The target is a sulfurtransferase TusA family protein from the FCB group.

Target sequence: MEIKMTLDCKGLSCPMPMMKVAKAMKELNVGEVLEMFGTDPGTKTDLPNWCEKTGNQLIECTDLEGGITKMLIQKA

Starting binder: GSEEAREALEEIERLVEEDTPESLALILLILYRLHEGEETNNEEYAYYYRKFRKSPVFKRFVRKLRKAMAKGELTEEEFEAIMEKLRNQ

Computed backbone of the complex, before any changes:
């Protein structure tokens, strides 16, 4: 799986990470993957919900050290 | 801060003109976070939410919801739940 784009959302609070994700997803083609790094706990709820409503797929949500979460989203 | 809240409101203004399920999903996410400002003591979010509620953009947002219902993209139950969740107290 190849990552097309990576977003750094560390330090941003809701709703800013989701606004950046949504904007970035408009630039991806079907099947391409967005990688996002964030520190906002609210995004761990927001992103799956957004994916469910939009048809995009949350491929991975991994907690890393330092309170950072890595998320992979595939464009549908 | 205040720039984040202002940017969020400006994004809603752009999104209400888009005719996609993605735009509606993002608007709702933004609005719920701004509305929570009163409960979370975020004065800037609360201020911008009240400003949105008094603006012509709110009426356009409600029309966007009704249009989504007419297209079968939103159920009547979902519409009412959204409106109740966004109700001022």
């Amino acid at each position: 799986m190849e990552i097309k784009m990576t977003l750094d959302c560390k330090g941003l609070s809701c709703p800013m990470p989701m606004m950046k994700v949504a904007k970035a997803m408009k630039e991806l083609n079907v099947g391409e993957v967005l990688e996002m790094f964030g520190t906002d706990p609210g995004t761990k709820t927001d992103l799956p919900n957004w994916c469910e409503k939009t048809g995009n797929q949350l491929i991975e949500c991994t907690d890393l050290e330092g309170g950072i979460t890595k998320m992979l989203i595939q464009k549908a | 801060g205040s720039e984040e809240a202002r940017e969020a409101l400006e994004e809603i203004e752009r999104l209400v003109e888009e005719d996609t399920p993605e735009s509606l999903a993002l608007i709702l996410l933004i609005l719920y976070r701004l509305h929570e400002g009163e409960e979370t003591n975020n004065e800037e979010y609360a201020y911008y939410y009240r400003k949105f509620r008094k603006s012509p953009v709110f009426k356009r947002f409600v029309r966007k919801l009704r249009k989504a219902m007419a297209k079968g993209e939103l159920t009547e139950e979902e519409f009412e739940a959204i409106m109740e969740k966004l109700r001022n107290q």

Every structure and outcome described here is a computational prediction, not a measurement.

## Mutant 1: E18Q

E18Q ranks lower than the starting design. Glu18, in a binder loop, forms a salt bridge with target Lys26. Glutamine is similar in size but uncharged, and the model cannot place the mutant with confidence, which suggests that the charge pairing matters.

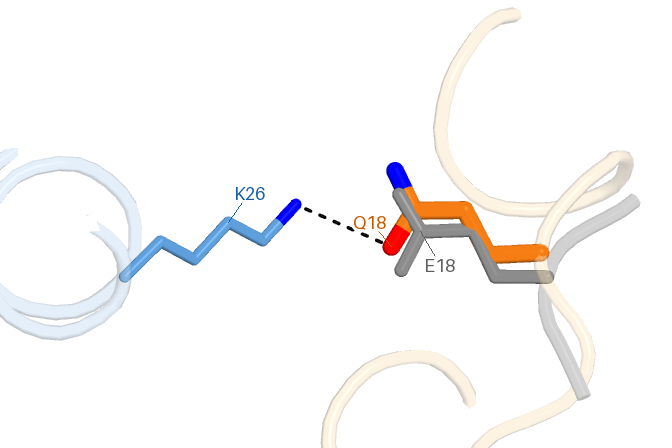
E18Q beside target Lys26, with the old side chain gray, the new one orange and the target blue. The close-ups each come from a single predicted structure, whose polar contacts are dashed; the description keeps to bonds found in a majority of the models.

## Mutant 2: A8P and L29F

Together, A8P and L29F are predicted to weaken binding. Binder Ala8, in helix 1, touches target Pro15, while Leu29, in helix 2, meets target Pro15, Met18 and Asp46. The mutant has no reliable docked position. Proline may distort the helix, or phenylalanine may crowd the interface.

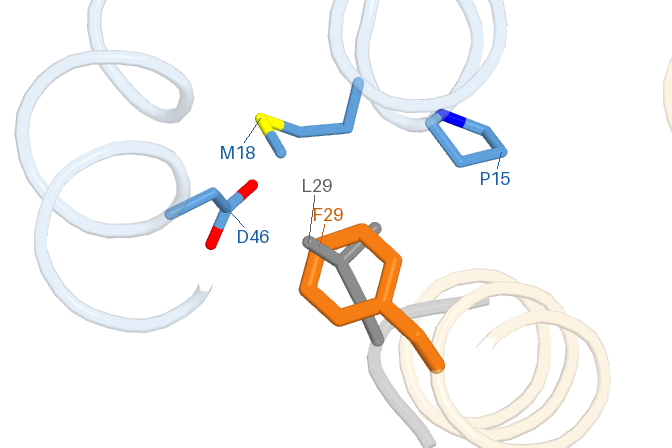
L29F with target Pro15, Met18 and Asp46.

## Mutant 3: L29I

L29I ranks far higher than the starting design and becomes the running best. Isoleucine keeps leucine's contacts with target Met18 and Asp46 but exchanges Pro15 for Trp50. The two side chains are isomers, so the gain probably comes from shape: branching nearer the backbone seems to fit better beside the indole ring.

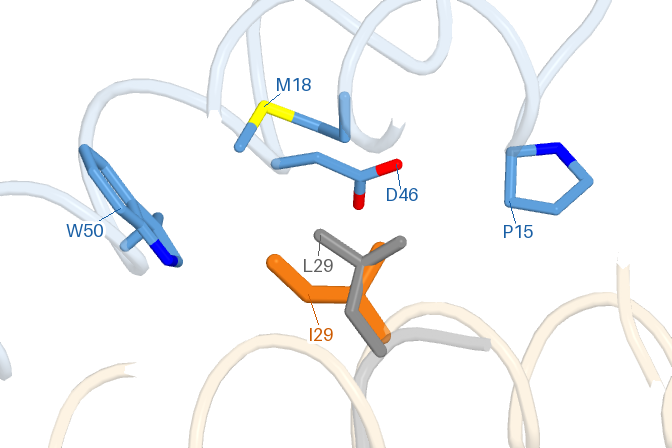
L29I with target Pro15, Met18, Asp46 and Trp50.

## Mutant 4: L26A

By the model, L26A is far less likely to bind than the running best. Binder Leu26, in helix 2, rests against Met18, Met19 and Ala22 on a target helix. A methyl group presumably leaves this nonpolar patch poorly covered, and the docking becomes uncertain.

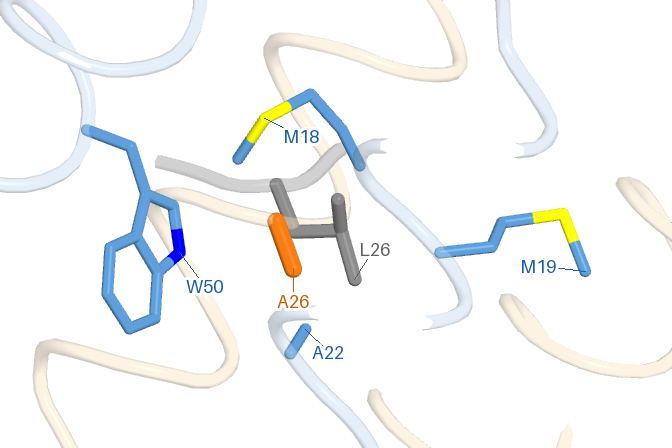
L26A with target Met18, Met19, Ala22 and Trp50.

## Mutant 5: E7R and A8M

The mutant carrying E7R and A8M is far inferior by the score. In binder helix 1, Glu7 lies against target Met16, and Ala8 only grazes target Pro15 and Met19. No dependable complex emerges. Either the charge reversal or the added bulk of methionine could be responsible.

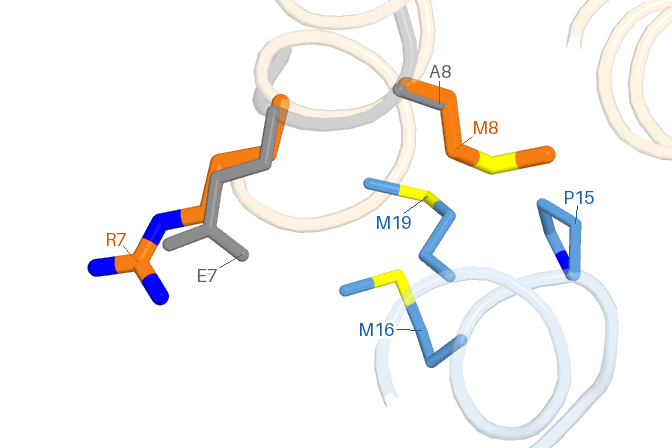
E7R and A8M laid onto the earlier pose, with target Pro15, Met16 and Met19.

## Mutant 6: E22Y and L26F

Combining E22Y with L26F ranks far worse than the running best. Binder Glu22 contacts target Thr54, and Leu26 covers target Met18, Met19 and Ala22. With aromatic rings at both helix 2 positions, the model finds no convincing arrangement, perhaps because one or both are too bulky.

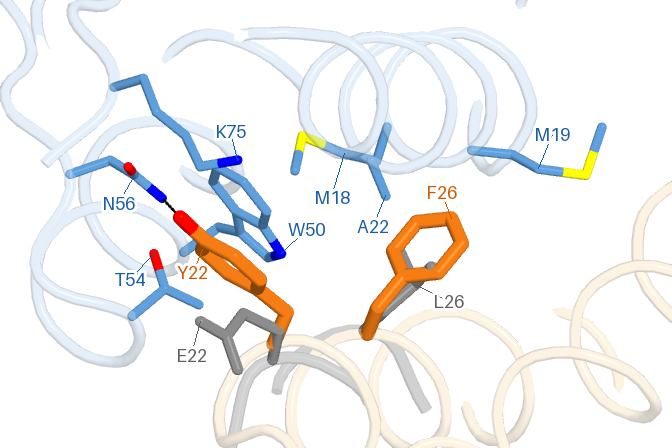
E22Y and L26F with target residues including Met18, Met19, Ala22, Trp50 and Thr54.

## Mutant 7: E3S and A81E

E3S with A81E is predicted to weaken binding greatly. Neither binder Glu3, in helix 1, nor Ala81, in helix 5, touches the target consistently, yet the mutant's placement becomes unreliable. The contacts do not explain this loss.

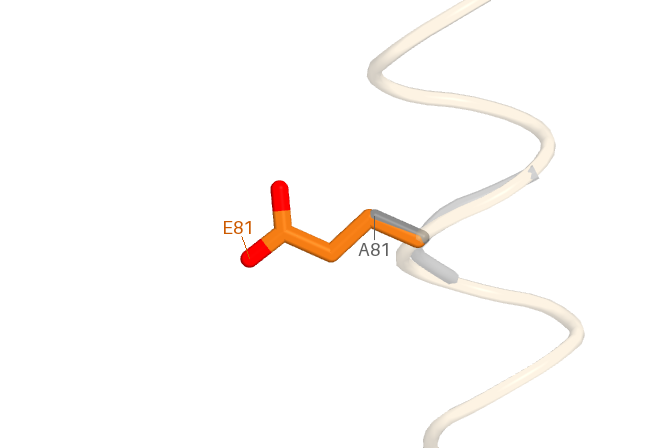
A81E laid onto the earlier pose, with no target residue close enough to draw.

## Mutant 8: E4D and L28I

The pair E4D and L28I is far superior by the score, and both substitutions enter the running best. Binder Asp4, in helix 1, touches target Met16 as the longer glutamate did, while position 28, in helix 2, has no steady contact before or after.

The gains appear elsewhere. Binder Glu22 now leans on target Trp50 and makes a backbone hydrogen bond to it, and binder Arg33 reaches target Gly42. Helix 2 may be seated better, although neither substitution can be credited alone.

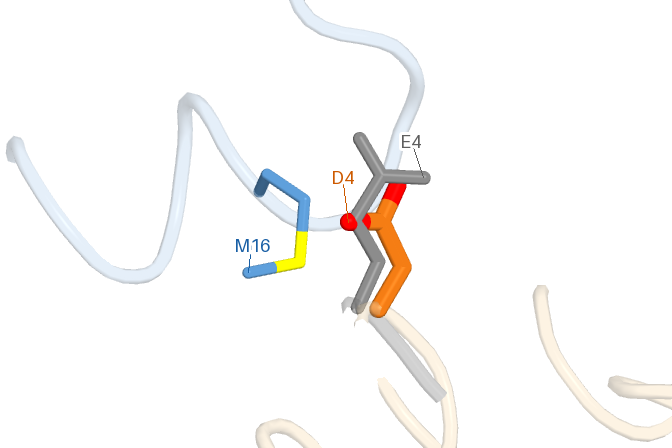
E4D beside target Met16.

## Mutant 9: Y32L and V57L

With Y32L and V57L, the design ranks far lower than the running best. These binder positions, in helices 2 and 4, lack stable target contacts with either the old or the new side chains. Altered packing within the binder is possible, but the interface offers no explanation.

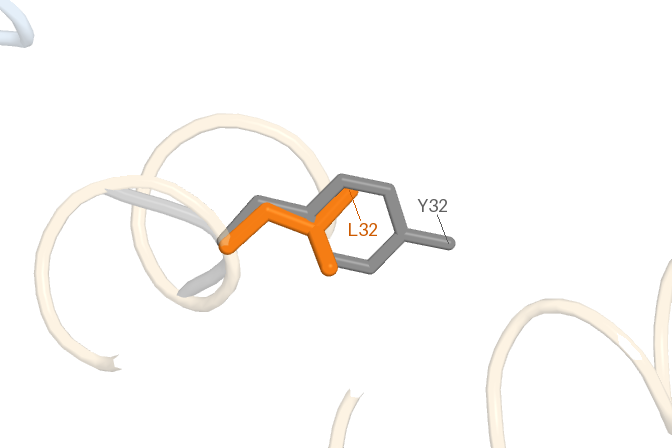
Y32L, with no target residue near enough to show.

## Mutant 10: E22S and L26F

E22S plus L26F makes the design much less likely to bind, by the model. Binder Glu22 had engaged target Trp50 and Thr54, and Leu26 the patch of Met18, Met19 and Ala22. The mutant does not dock convincingly. Phe26 has now fared badly alongside both a large and a small residue at position 22, which casts suspicion on the ring without isolating it.

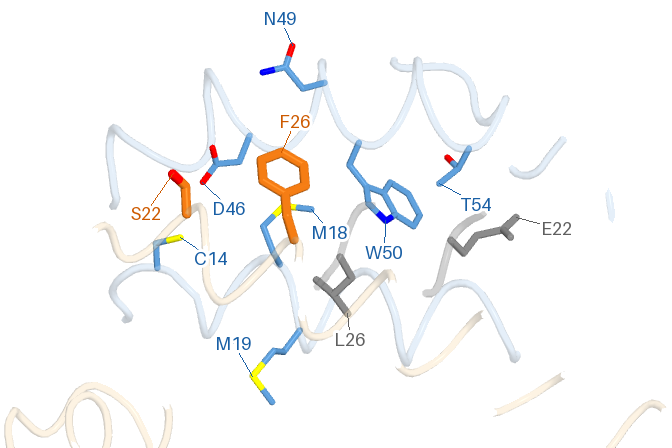
E22S and L26F with target residues including Met18, Met19, Trp50 and Thr54.

## Mutant 11: D4K and E78K

D4K and E78K together rank far worse. Binder Asp4 touches target Met16, and Glu78, in helix 5, forms a salt bridge with target Lys53. After both charges are reversed, the binding mode is uncertain. Repulsion between binder Lys78 and target Lys53 is a plausible cause, though D4K may contribute.

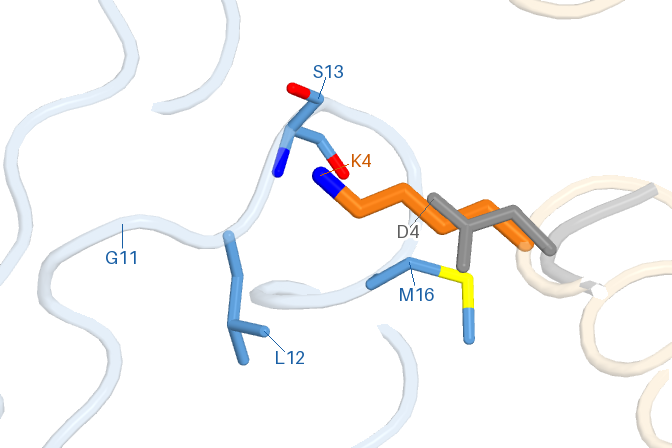
D4K laid onto the earlier pose, with target Gly11, Leu12, Ser13 and Met16.

## Mutant 12: G1P and F58L

G1P with F58L ranks about level with the running best, and neither is retained here. Binder position 1 is at the chain's tip and position 58 is in helix 4. Neither makes a lasting target contact before or after substitution.

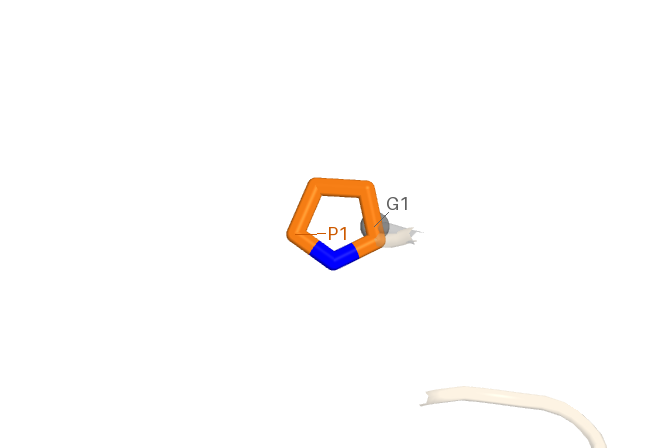
G1P, with no target residue within drawing range.

## Mutant 13: D4E and T75S

The combination of D4E and T75S is inferior by the score. Restored Glu4 touches target Met16 just as aspartate does, and binder loop position 75 has no regular contact in either form. The result fits a preference for Asp4, but the contacts do not show why, and T75S could be the cause.

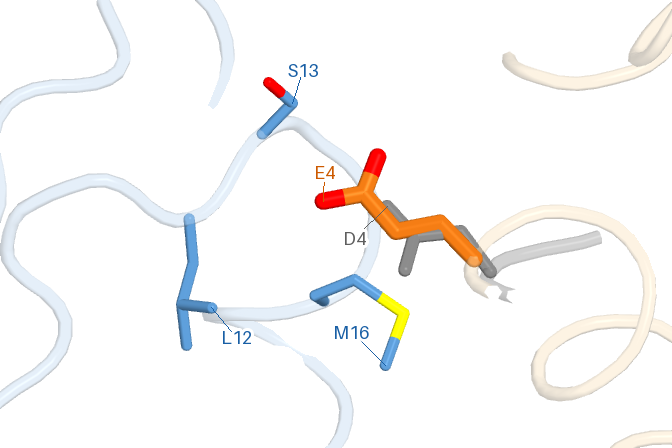
D4E with target Leu12, Ser13 and Met16.

## Mutant 14: R33L

R33L alone is predicted to weaken binding sharply. Arg33, in binder helix 2, lies against target Cys14, Pro15 and Gly42, donates a hydrogen bond to the Gly42 backbone and forms a salt bridge with Asp46. Leucine keeps only the Cys14 and Pro15 contacts, and binder Tyr45 also loses its contact with Pro15. Nonpolar contact apparently cannot replace the charge and hydrogen bonding of the guanidinium group.

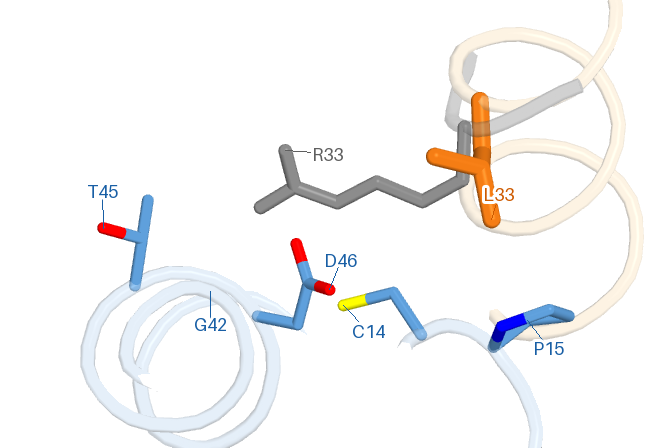
R33L with target Cys14, Pro15, Gly42, Thr45 and Asp46.

## Mutant 15: H35K and F58L

H35K with F58L ranks higher, and both are carried into the running best. Neither binder position, in helices 2 and 4, holds a steady target contact before or after, so the contacts leave the gain unexplained. F58L made little difference alongside G1P, which hints at a role for Lys35, but H35K is not tested alone.

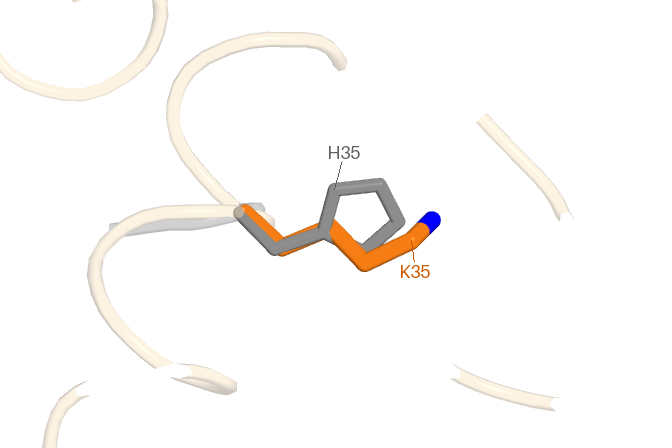
H35K, with no target residue close enough to appear.

## Mutant 16: E11L and E18Q

By the model, the mutant with E11L and E18Q is far less likely to bind. Binder Glu11, in helix 1, rests on target Met19, and Glu18 pairs with target Lys26. Confidence in the complex is lost, as it was with E18Q alone. Leucine might seem a natural partner for methionine, but it does not make up for the missing charge.

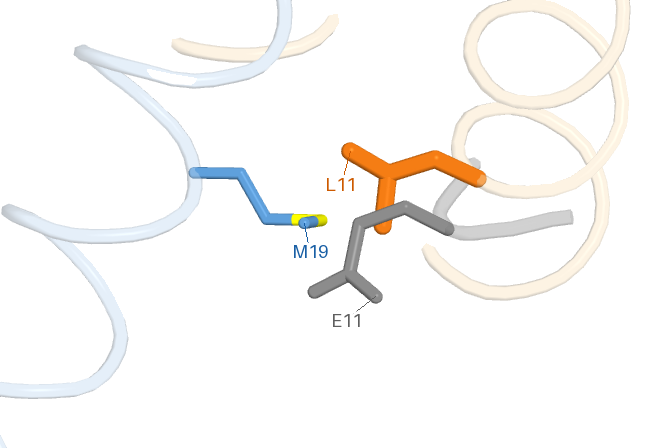
E11L beside target Met19.

## Mutant 17: E22D

E22D ranks worse than the running best. Binder Asp22 preserves the backbone hydrogen bond to target Trp50 and the contacts with Trp50 and Thr54. Since charge and partners are unchanged, the cause is unclear. The shorter side chain may fit less closely or suit the helix less well.

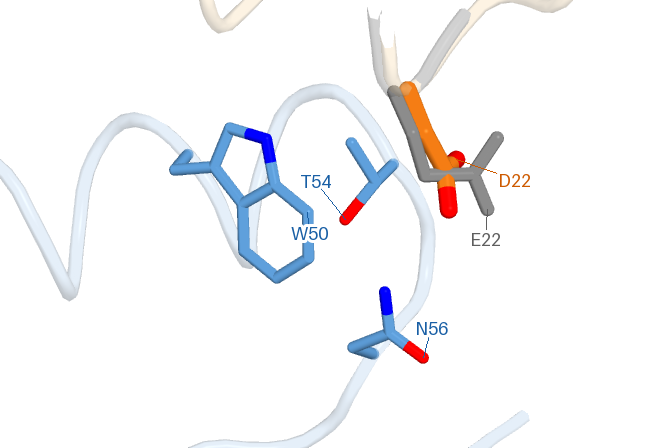
E22D with target Trp50, Thr54 and Asn56.

## Mutant 18: L26E and I29L

L26E combined with I29L is predicted to weaken binding substantially. Binder Leu26 had covered target Met18, Met19 and Ala22, while Ile29 met target Asp46 and Trp50. The mutant cannot be docked reliably. It puts a carboxylate at a nonpolar patch and also undoes an earlier gain, so both substitutions probably contribute.

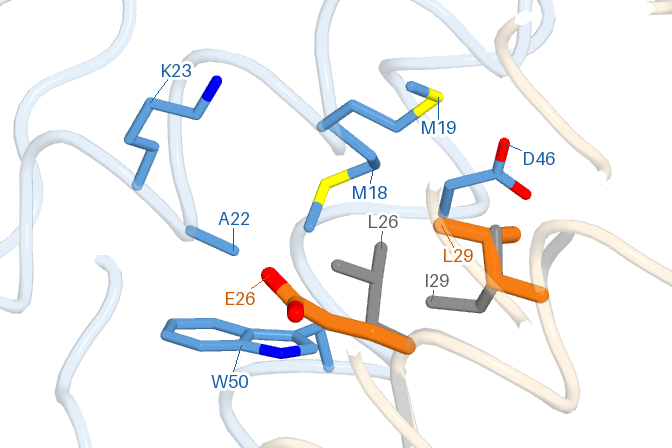
L26E and I29L laid onto the earlier pose, with target residues including Met18, Met19, Ala22, Asp46 and Trp50.

## The final design

Mutant 15 is the overall best. It carries E4D, L28I, L29I, H35K and F58L, ranks far higher than the starting design and has a confidently predicted interface.

Final binder: GSEDAREALEEIERLVEEDTPESLALIIIILYRLKEGEETNNEEYAYYYRKFRKSPVLKRFVRKLRKAMAKGELTEEEFEAIMEKLRNQ

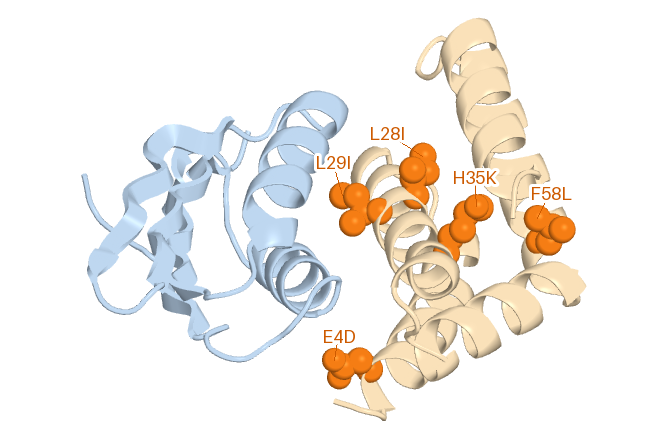
The final complex, with the target pale blue, the binder pale orange and side chains that differ from the start as orange spheres.

## What this target wants

The predictions favor a binder whose helix 2 presents medium-sized aliphatic side chains: Leu26 for target Met18, Met19 and Ala22, and Ile29 beside target Trp50 and Asp46. Binder Ile30, never varied, covers target Pro15 and Met19.

Around this center, they favor charged and hydrogen-bonding groups. Binder Arg33 pairs with target Asp46 and the Gly42 backbone, Glu18 with target Lys26 and, on less direct evidence, Glu78 with target Lys53. Glutamate is preferred to aspartate at binder position 22, against target Trp50 and Thr54. Binder Asp4, Glu7 and Glu11 lie along target Met16 and Met19, and the untested Tyr45 hydrogen-bonds to the backbone of target Cys14.

The predictions disfavor shrinking Leu26, shortening Glu22 or removing the charge of Glu18 or Arg33. Paired substitutions also caution against an aromatic or acidic residue at position 26, proline or extra bulk at position 8, and reversing the acidic contacts. Binder positions away from the target should not be assumed neutral, since changes there can shift the ranking in either direction.